Target, a bacterial pyridoxamine 5'-phosphate oxidase N-terminal domain-containing protein: MAPGWAWIEKELWCATYEATDKVAQLRKVPYAEYCFCNKDGLHVRIAGGCTISSDNADKLRLYEANAGLKDHIDDPALPEYVVIRLKPESIRLMNPPDLAYQNIKPE

Starting binder, a nanobody (VHH): EVQLVESGGGLVQTGDSLRLSCAASGSNVDVLPMAWFRQAPGKQRELVARVTASGYTRYADFAKVRFTISRDTAKQTVYLQMSSLRPEDTAVYYCAVDYDLDYYWGQGTQVTVSS

Co-folded model of the target and the binder:
Amino acid sequence: MAPGWAWIEKELWCATYEATDKVAQLRKVPYAEYCFCNKDGLHVRIAGGCTISSDNADKLRLYEANAGLKDHIDDPALPEYVVIRLKPESIRLMNPPDLAYQNIKPE
Amino acid sequence: EVQLVESGGGLVQTGDSLRLSCAASGSNVDVLPMAWFRQAPGKQRELVARVTASGYTRYADFAKVRFTISRDTAKQTVYLQMSSLRPEDTAVYYCAVDYDLDYYWGQGTQVTVSS
């Protein structure tokens, strides 16, 4: 995933385009799991309930928190841009040599 | 599921104009941002111009005066009009779609500008 996320107020905020299939699916079932992988092969899976925000204050806040968004979002006020706000309910770690996830208690 | 086919490249002389075309196919491409990038030998791929579904455009500094991006939503086609071409514009030009903050690329079309 391109750099389009940030931690804000104990939530995972992710930029996306309103017209994507992902947004349509989340409007039906507002639950998601995100997977992050570092260069050493450590996998982090963060799952929880989501809301989709079109609020310009939320959009600007994420835009300012993640400089990489300028490559994809030309103006944070554009209606094409929305924010997924995920409240973590589970966080799992997997180190590839172990081939097993370890649960971490969300804050 | 998304296919991008570039055309219109070729060998031209300094000062010439070229129009590149990109035919896009696939679901939802008409509502996503599209762009032209280029890559010269030994260099990194760089943005030339970008256009959103609503028509908002952004250009690299080198392209602002000499190049124009446009979009025909009905034909699902994106164009790059290049004028006053120079040898340093020699590159493979790639059409791209910005699919959920991740660029998907076409095969590219070669543009070669001789002195």
């Amino acid at each position: 995933m391109a750099p389009g996320w940030a931690w804000i107020e104990k939530e995972l905020w992710c930029a996306t385009y309103e017209a994507t299939d992902k947004v349509a699916q989340l409007r039906k079932v507002p639950y998601a799991e995100y997977c992050f992988c570092n260069k050493d092969g450590l996998h982090v899976r963060i799952a929880g309930g989501c809301t989709i925000s079109s609020d310009n204050a939320d959009k600007l806040r994420l835009y300012e928190a993640n400089a990489g968004l300028k490559d994809h979002i030309d103006d944070p006020a554009l209606p094409e841009y929305v924010v997924i706000r995920l409240k973590p309910e589970s966080i799992r770690l997997m180190n590839p040599p172990d081939l097993a996830y370890q649960n971490i208690k969300p804050e | 599921e998304v296919q991008l086919v570039e055309s219109g490249g070729g060998l031209v002389q300094t000062g010439d104009s070229l129009r590149l075309s990109c035919a896009a196919s696939g679901s939802n491409v008409d509502v996503l941002p599209m762009a032209w990038f280029r890559q010269a030998p030994g260099k990194q791929r760089e943005l030339v111009a970008r256009v959103t579904a609503s028509g908002y455009t952004r250009y690299a500094d080198f392209a602002k005066v000499r190049f124009t991006i446009s979009r025909d939503t009905a034909k699902q086609t994106v164009y790059l009009q290049m004028s006053s071409l120079r040898p340093e514009d020699t590159a493979v030009y790639y059409c791209a779609v910005d699919y959920d903050l991740d660029y998907y690329w076409g095969q590219g079309t070669q543009v070669t500008v001789s002195s």

Residues are numbered sequentially along each chain, not by an antibody numbering scheme. Every effect described here rests on a computer model of the interface, so structures and outcomes alike are computed, not measured.

The site on the target includes a strand (Ala15 to Tyr17), the loop and helix that follow it (Glu18 to Lys22), and a second helix (Leu69 to His72) leading into a loop that carries Asp74 and Glu80. In the starting complex, the binder's CDR1 lies against Tyr17, Ala19 and Asp21. CDR2 mainly faces the second helix and its loop, while CDR3 reaches the strand, Lys22 and His72. Each variant is compared with the working design, the best one so far, which is initially the starting binder.

## Variant D100Q

The D100Q variant is predicted to bind the target worse and is dropped. In CDR3, the binder's Asp100 forms a salt bridge with target Lys22, hydrogen bonds to Thr16 and rests against Thr20. Gln100 merely packs against Lys22. Glutamine is polar but uncharged, so the result suggests that this spot needs a carboxylate to pair with the lysine.

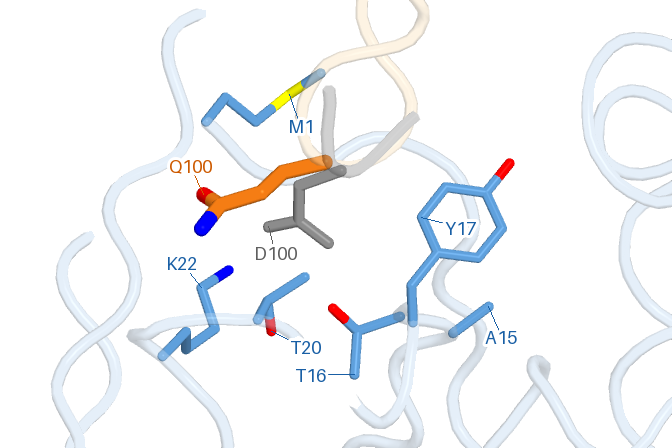
D100Q near target Thr16, Thr20 and Lys22, with the old side chain in gray, the new one in orange and target residues in blue. Only one of the repeated predictions is pictured each time, with dashes for its possible hydrogen bonds; only those that persist from model to model count as bonds in the text.

## Variant D102E

The D102E variant's affinity is estimated to be close to that of the working design, so the edit is not kept. This CDR3 position only grazes target His72 with either acid. The backbone of the binder's Leu101 gains a hydrogen bond to His72, without evident benefit.

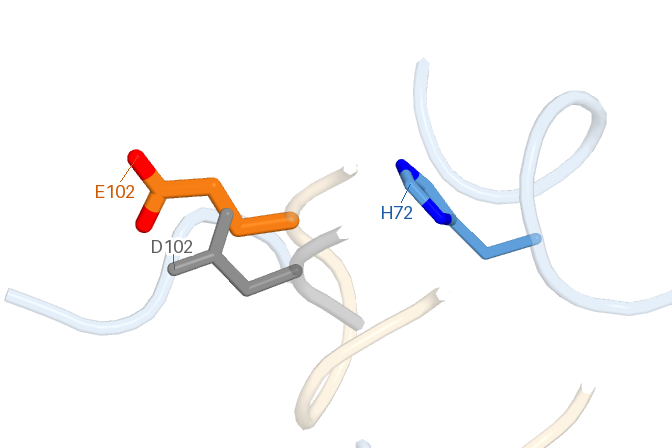
D102E beside target His72.

## Variant L101E

L101E is expected to leave the strength of the complex about unchanged and is set aside. The binder's Leu101, in CDR3, packs against target Ala15, Tyr17 and His72. Glu101 keeps His72 but trades the strand for Pro3, Gly4 and Leu69. Elsewhere, binder Asn28 gains contact with Thr20 and Asp21, while binder Asp98 stops packing on Tyr17. These gains and losses may simply cancel.

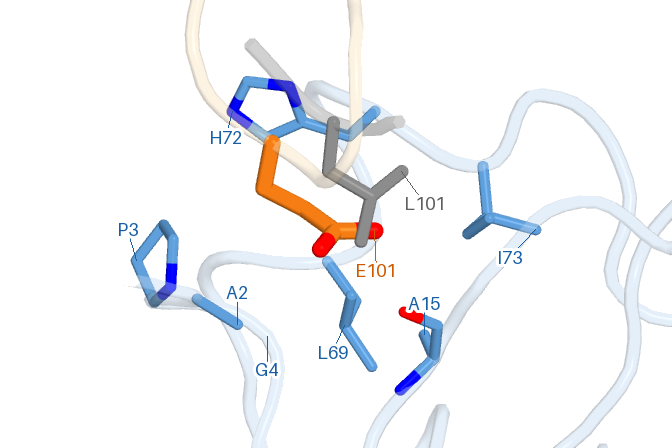
L101E among target Pro3, Gly4, Ala15, Leu69 and His72.

## Variant R50F

Under R50F, the modelled affinity moves downward, and the edit is rejected. The binder's Arg50, in CDR2, forms a salt bridge with target Asp74 and hydrogen bonds to Tyr17 and the His72 backbone. Phe50 only brushes Tyr17 and His72. Binder Tyr56 also loses Asp74, although Thr52 picks up Leu78 and Glu80. A rigid, nonpolar ring may be a poor match for these polar surroundings.

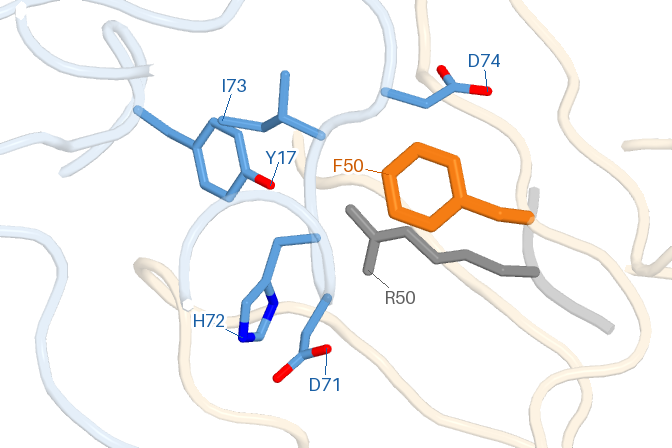
R50F near target Tyr17, His72 and Asp74.

## Variant S54G

S54G is predicted to leave binding much as it was, so the working design keeps serine. The binder's Ser54, in CDR2, hydrogen bonds to target Glu80, and Gly54 reaches the same residue through its backbone. The serine hydroxyl therefore appears dispensable.

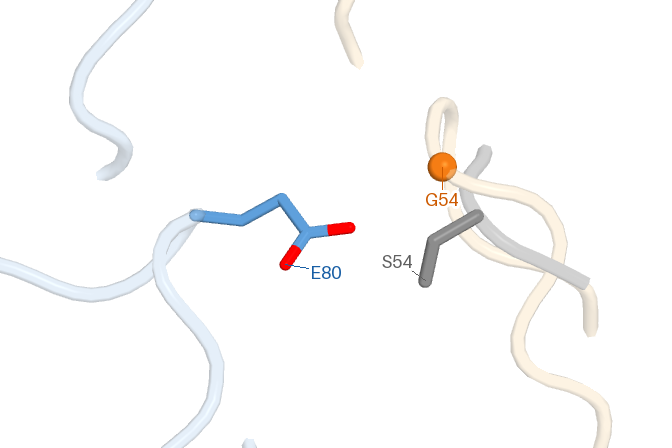
S54G beside target Glu80.

## Variant S54W

With S54W, what follows is a predicted impairment of binding, and the variant is discarded. The binder's Trp54 lies against target Pro79 and Glu80, but the hydrogen bond to Glu80 disappears. Covering a carboxylate with a large ring while removing its polar partner plausibly costs more than the packing returns.

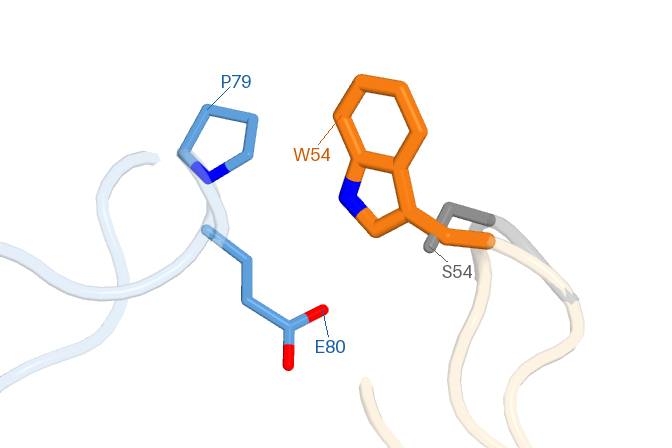
S54W against target Pro79 and Glu80.

## Variant S54D

The S54D variant is also dropped, as it is computed to bind less well. Where serine bonds to target Glu80, the binder's Asp54 holds no lasting contact with the target. Repulsion between the two negative charges is the likely reason.

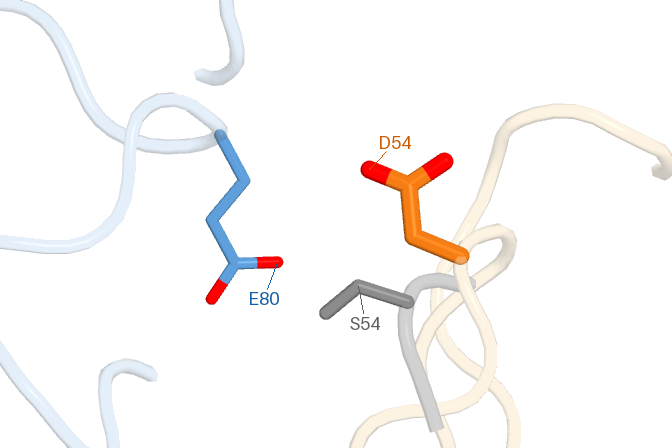
S54D near target Glu80.

## Variant S54R

The S54R variant's affinity is estimated to be higher than that of the working design, which it now replaces. The binder's Arg54 packs against target Pro79 and Glu80, with a backbone hydrogen bond to Glu80. Binder Thr52 also bonds to Glu80, and Leu101 reaches Pro3. Meanwhile, binder Arg50 moves its backbone-directed hydrogen bond from His72 to Asp71, and Arg58 loses its bond to Lys70.

Tryptophan packs against the same residues with the opposite outcome, so packing alone is an unlikely explanation. Arginine preserves hydrogen bonding and brings positive charge to an acidic surface, which probably helps even though no salt bridge appears in this model.

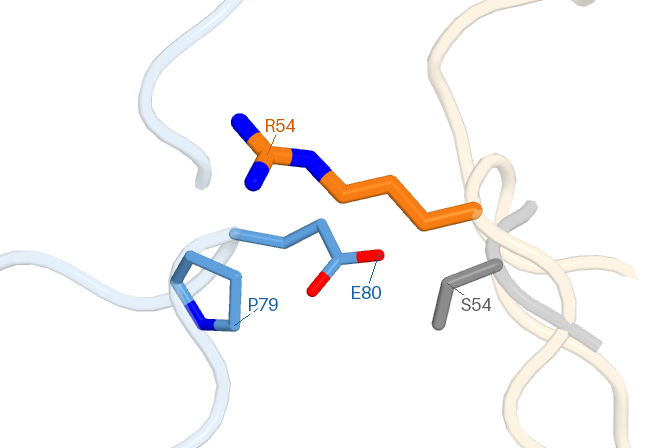
S54R against target Pro79 and Glu80.

## Variant Y56L

Y56L is expected to weaken the complex and is not adopted. In CDR2, the binder's Tyr56 rests on target Asp74 and Leu78, which the shorter Leu56 scarcely reaches. Neighbouring bonds rearrange: binder Arg50 and Arg58 regain hydrogen bonds to the target backbone, and Arg54 forms a salt bridge with Glu80, but Thr52 and the Arg54 backbone lose their bonds to Glu80. The broad tyrosine ring seems to supply coverage that these new bonds cannot replace.

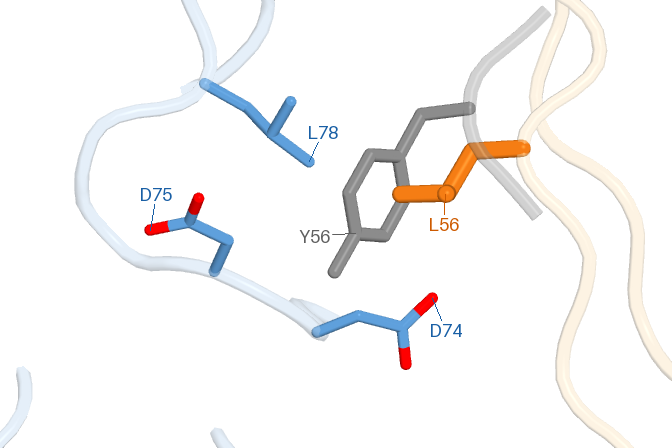
Y56L near target Asp74 and Leu78.

## Variant L101M

Under L101M, the predicted affinity moves upward, and the edit joins S54R in the working design. Like the leucine before it, the binder's Met101 packs against target Ala15, Tyr17, His72 and Ile73. It gives up Pro3 but adds Gly4, Thr16 and Leu69, along with a backbone hydrogen bond to His72. Binder Val31 also gains Thr20.

Methionine is longer than leucine, unbranched and flexible, which probably lets it fit this largely nonpolar patch more closely. Glutamate also reaches Leu69, but loses the strand, whereas methionine spans both.

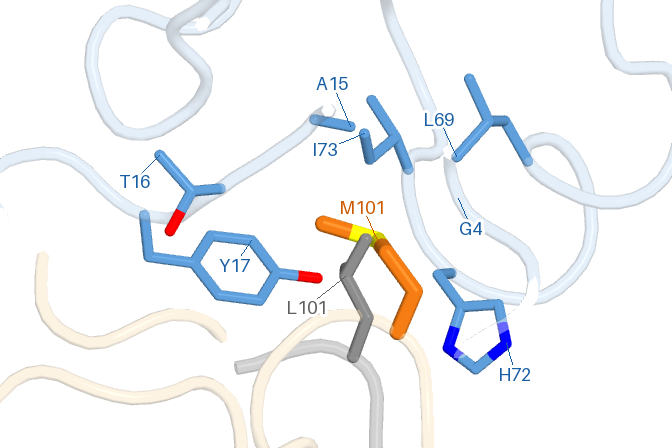
L101M among target Gly4, Ala15, Tyr17, Leu69, His72 and Ile73.

## Variant P33M

P33M is predicted to weaken binding greatly, so proline stays. The binder's Pro33, in CDR1, packs against target Tyr17. Met33 keeps that contact and adds Leu78, and binder Arg50 regains a bond to the His72 backbone. However, binder Asn28 loses its hold on Thr20 and Asp21. The local contacts do not explain so large a penalty; proline's constrained backbone may be needed to hold CDR1 in shape.

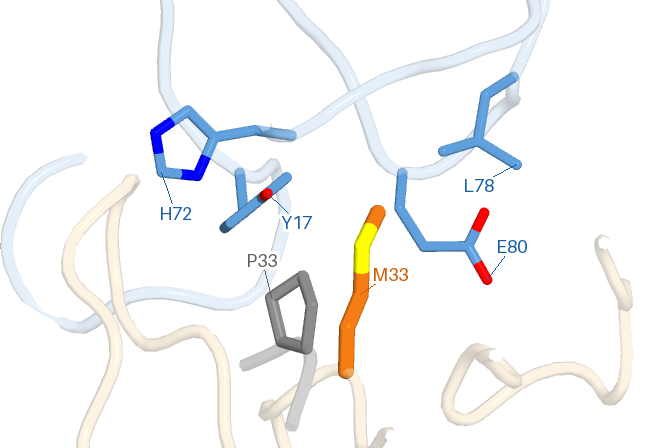
P33M near target Tyr17 and Leu78.

## Variant D102E on the updated design

When D102E is added to the design carrying S54R and L101M, the computed result is no net effect on binding, and it is again left out. The binder's Asp102 skims target His72, and Glu102 skims both His72 and Pro3. The extra length apparently finds no useful partner.

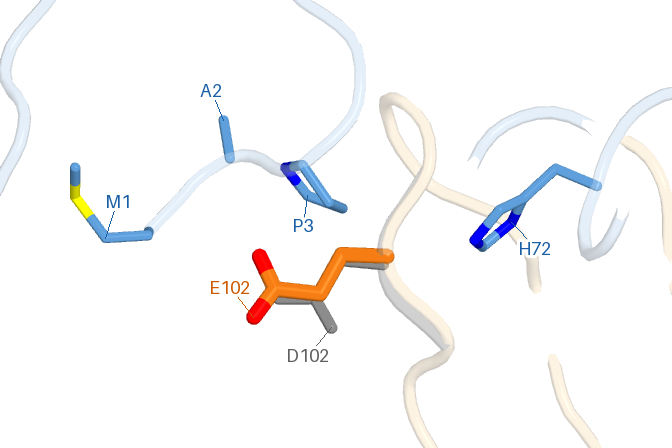
D102E near target Pro3 and His72.

## Variant R50N

The R50N variant shows neither gain nor loss in predicted binding, and arginine is retained. The binder's Arg50 has a salt bridge with target Asp74, packs on His72 and bonds to the Asp71 backbone, whereas Asn50 has no stable target contact. Binder Leu32 gains Thr20 and Thr52 gains packing on Leu78 and Glu80, while Arg54 loses Pro79.

The salt bridge thus looks dispensable here. The earlier R50F penalty may owe more to the ring than to the missing charge, although the two edits are made on different working designs.

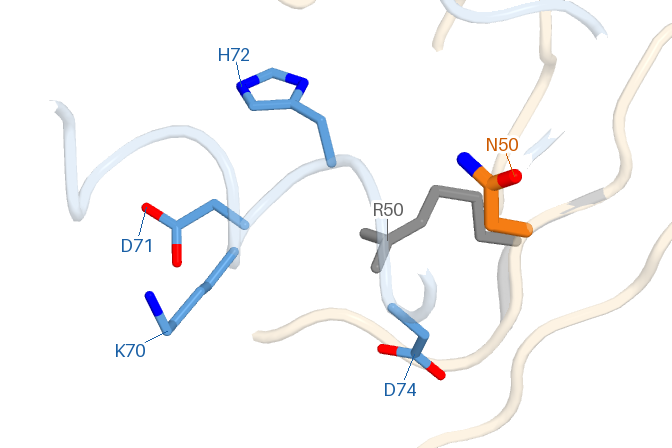
R50N near target Asp71, His72 and Asp74.

## Variant R58Y

The R58Y variant's affinity is estimated to exceed that of the working design, and the edit is carried forward. The binder's Arg58, in CDR2, starts out with a salt bridge to target Asp74, but by this stage only packs against it. Tyr58 does the same, while binder Thr52 gains packing on Glu80 and Tyr56 on Pro79. The unchanged direct contact does not account for the gain. One possibility is that the ring helps seat the rest of CDR2 against the target loop.

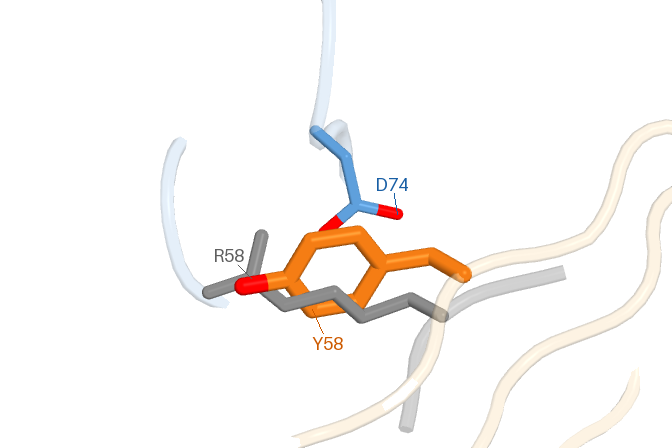
R58Y beside target Asp74.

## Variant D102Y

D102Y is expected to make little difference to binding and is not kept. The binder's Tyr102 exchanges aspartate's glancing contact with target His72 for packing on Pro3, while binder Tyr56 loses Pro79. With acids and an aromatic ring faring alike, position 102 appears peripheral.

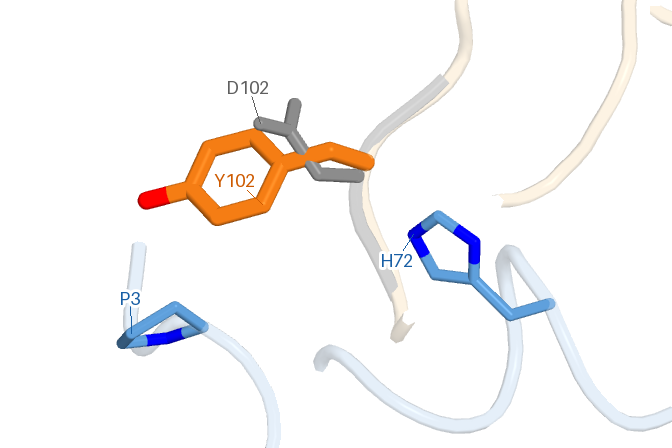
D102Y near target Pro3 and His72.

## Variant D100H

Under D100H, the predicted affinity falls steeply, and the edit is rejected. The binder's Asp100 bonds to target Thr16 and pairs with Lys22, but with His100 the model cannot place the binder reliably, so no new contacts can be described. Histidine, like glutamine, lacks the negative charge, and its bulkier ring may add a problem of fit.

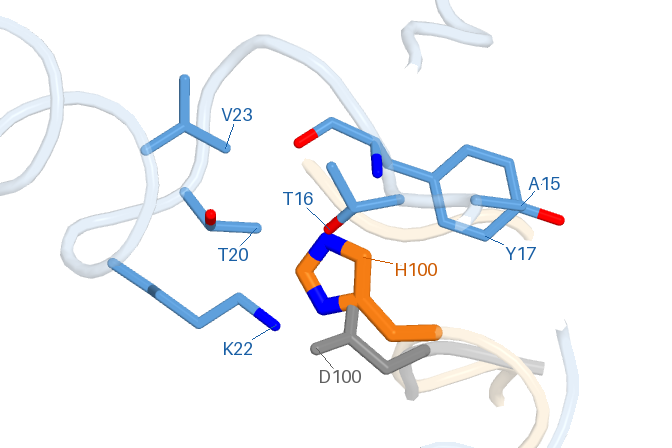
D100H, laid onto the earlier design's pose, near target Thr16, Thr20 and Lys22.

## Variant D98L

D98L is predicted to weaken binding severely and is discarded. In CDR3, the binder's Asp98 both packs against and hydrogen bonds to target Tyr17 and His72. With Leu98, no dependable binding arrangement emerges. Leucine has a similar branched shape but cannot hydrogen bond through its side chain, which suggests that these polar links anchor the interface.

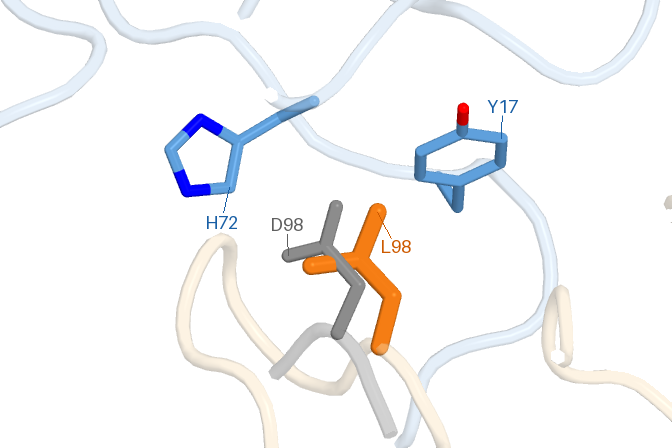
D98L near target Tyr17 and His72.

## What the predictions favor

The best design overall carries S54R, R58Y and L101M: EVQLVESGGGLVQTGDSLRLSCAASGSNVDVLPMAWFRQAPGKQRELVARVTARGYTYYADFAKVRFTISRDTAKQTVYLQMSSLRPEDTAVYYCAVDYDMDYYWGQGTQVTVSS

It is predicted to bind far better than the starting binder, and its interface is modelled with confidence. In this complex, the binder's Arg54 also forms a salt bridge with target Glu18.

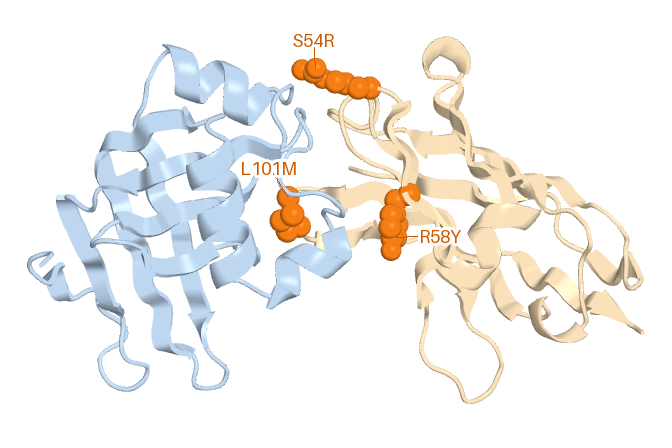
The whole final complex, with the target in pale blue, the binder in pale orange and the side chains that differ from the start as orange spheres.

The predictions favor a binder anchored by aspartates in CDR3: Asp98 bonding to target Tyr17 and His72, and Asp100 meeting Thr16 and Lys22. Beside them, position 101 does best with a long, flexible, nonpolar side chain that spans the target's strand and Leu69. In CDR2, they favor arginine at 54 by the target's acidic Glu18 and Glu80, and tyrosines at 56 and 58 along the loop from Asp74 to Glu80. In CDR1, they favor keeping Pro33 against target Tyr17.

Binder position 102 tolerates each residue tried, and position 50 accepts arginine or asparagine. The changes to avoid, by these predictions, are removing the charge at 98 or 100, placing an acid or tryptophan at 54, putting phenylalanine at 50, shrinking Tyr56 to leucine and exchanging Pro33 for methionine.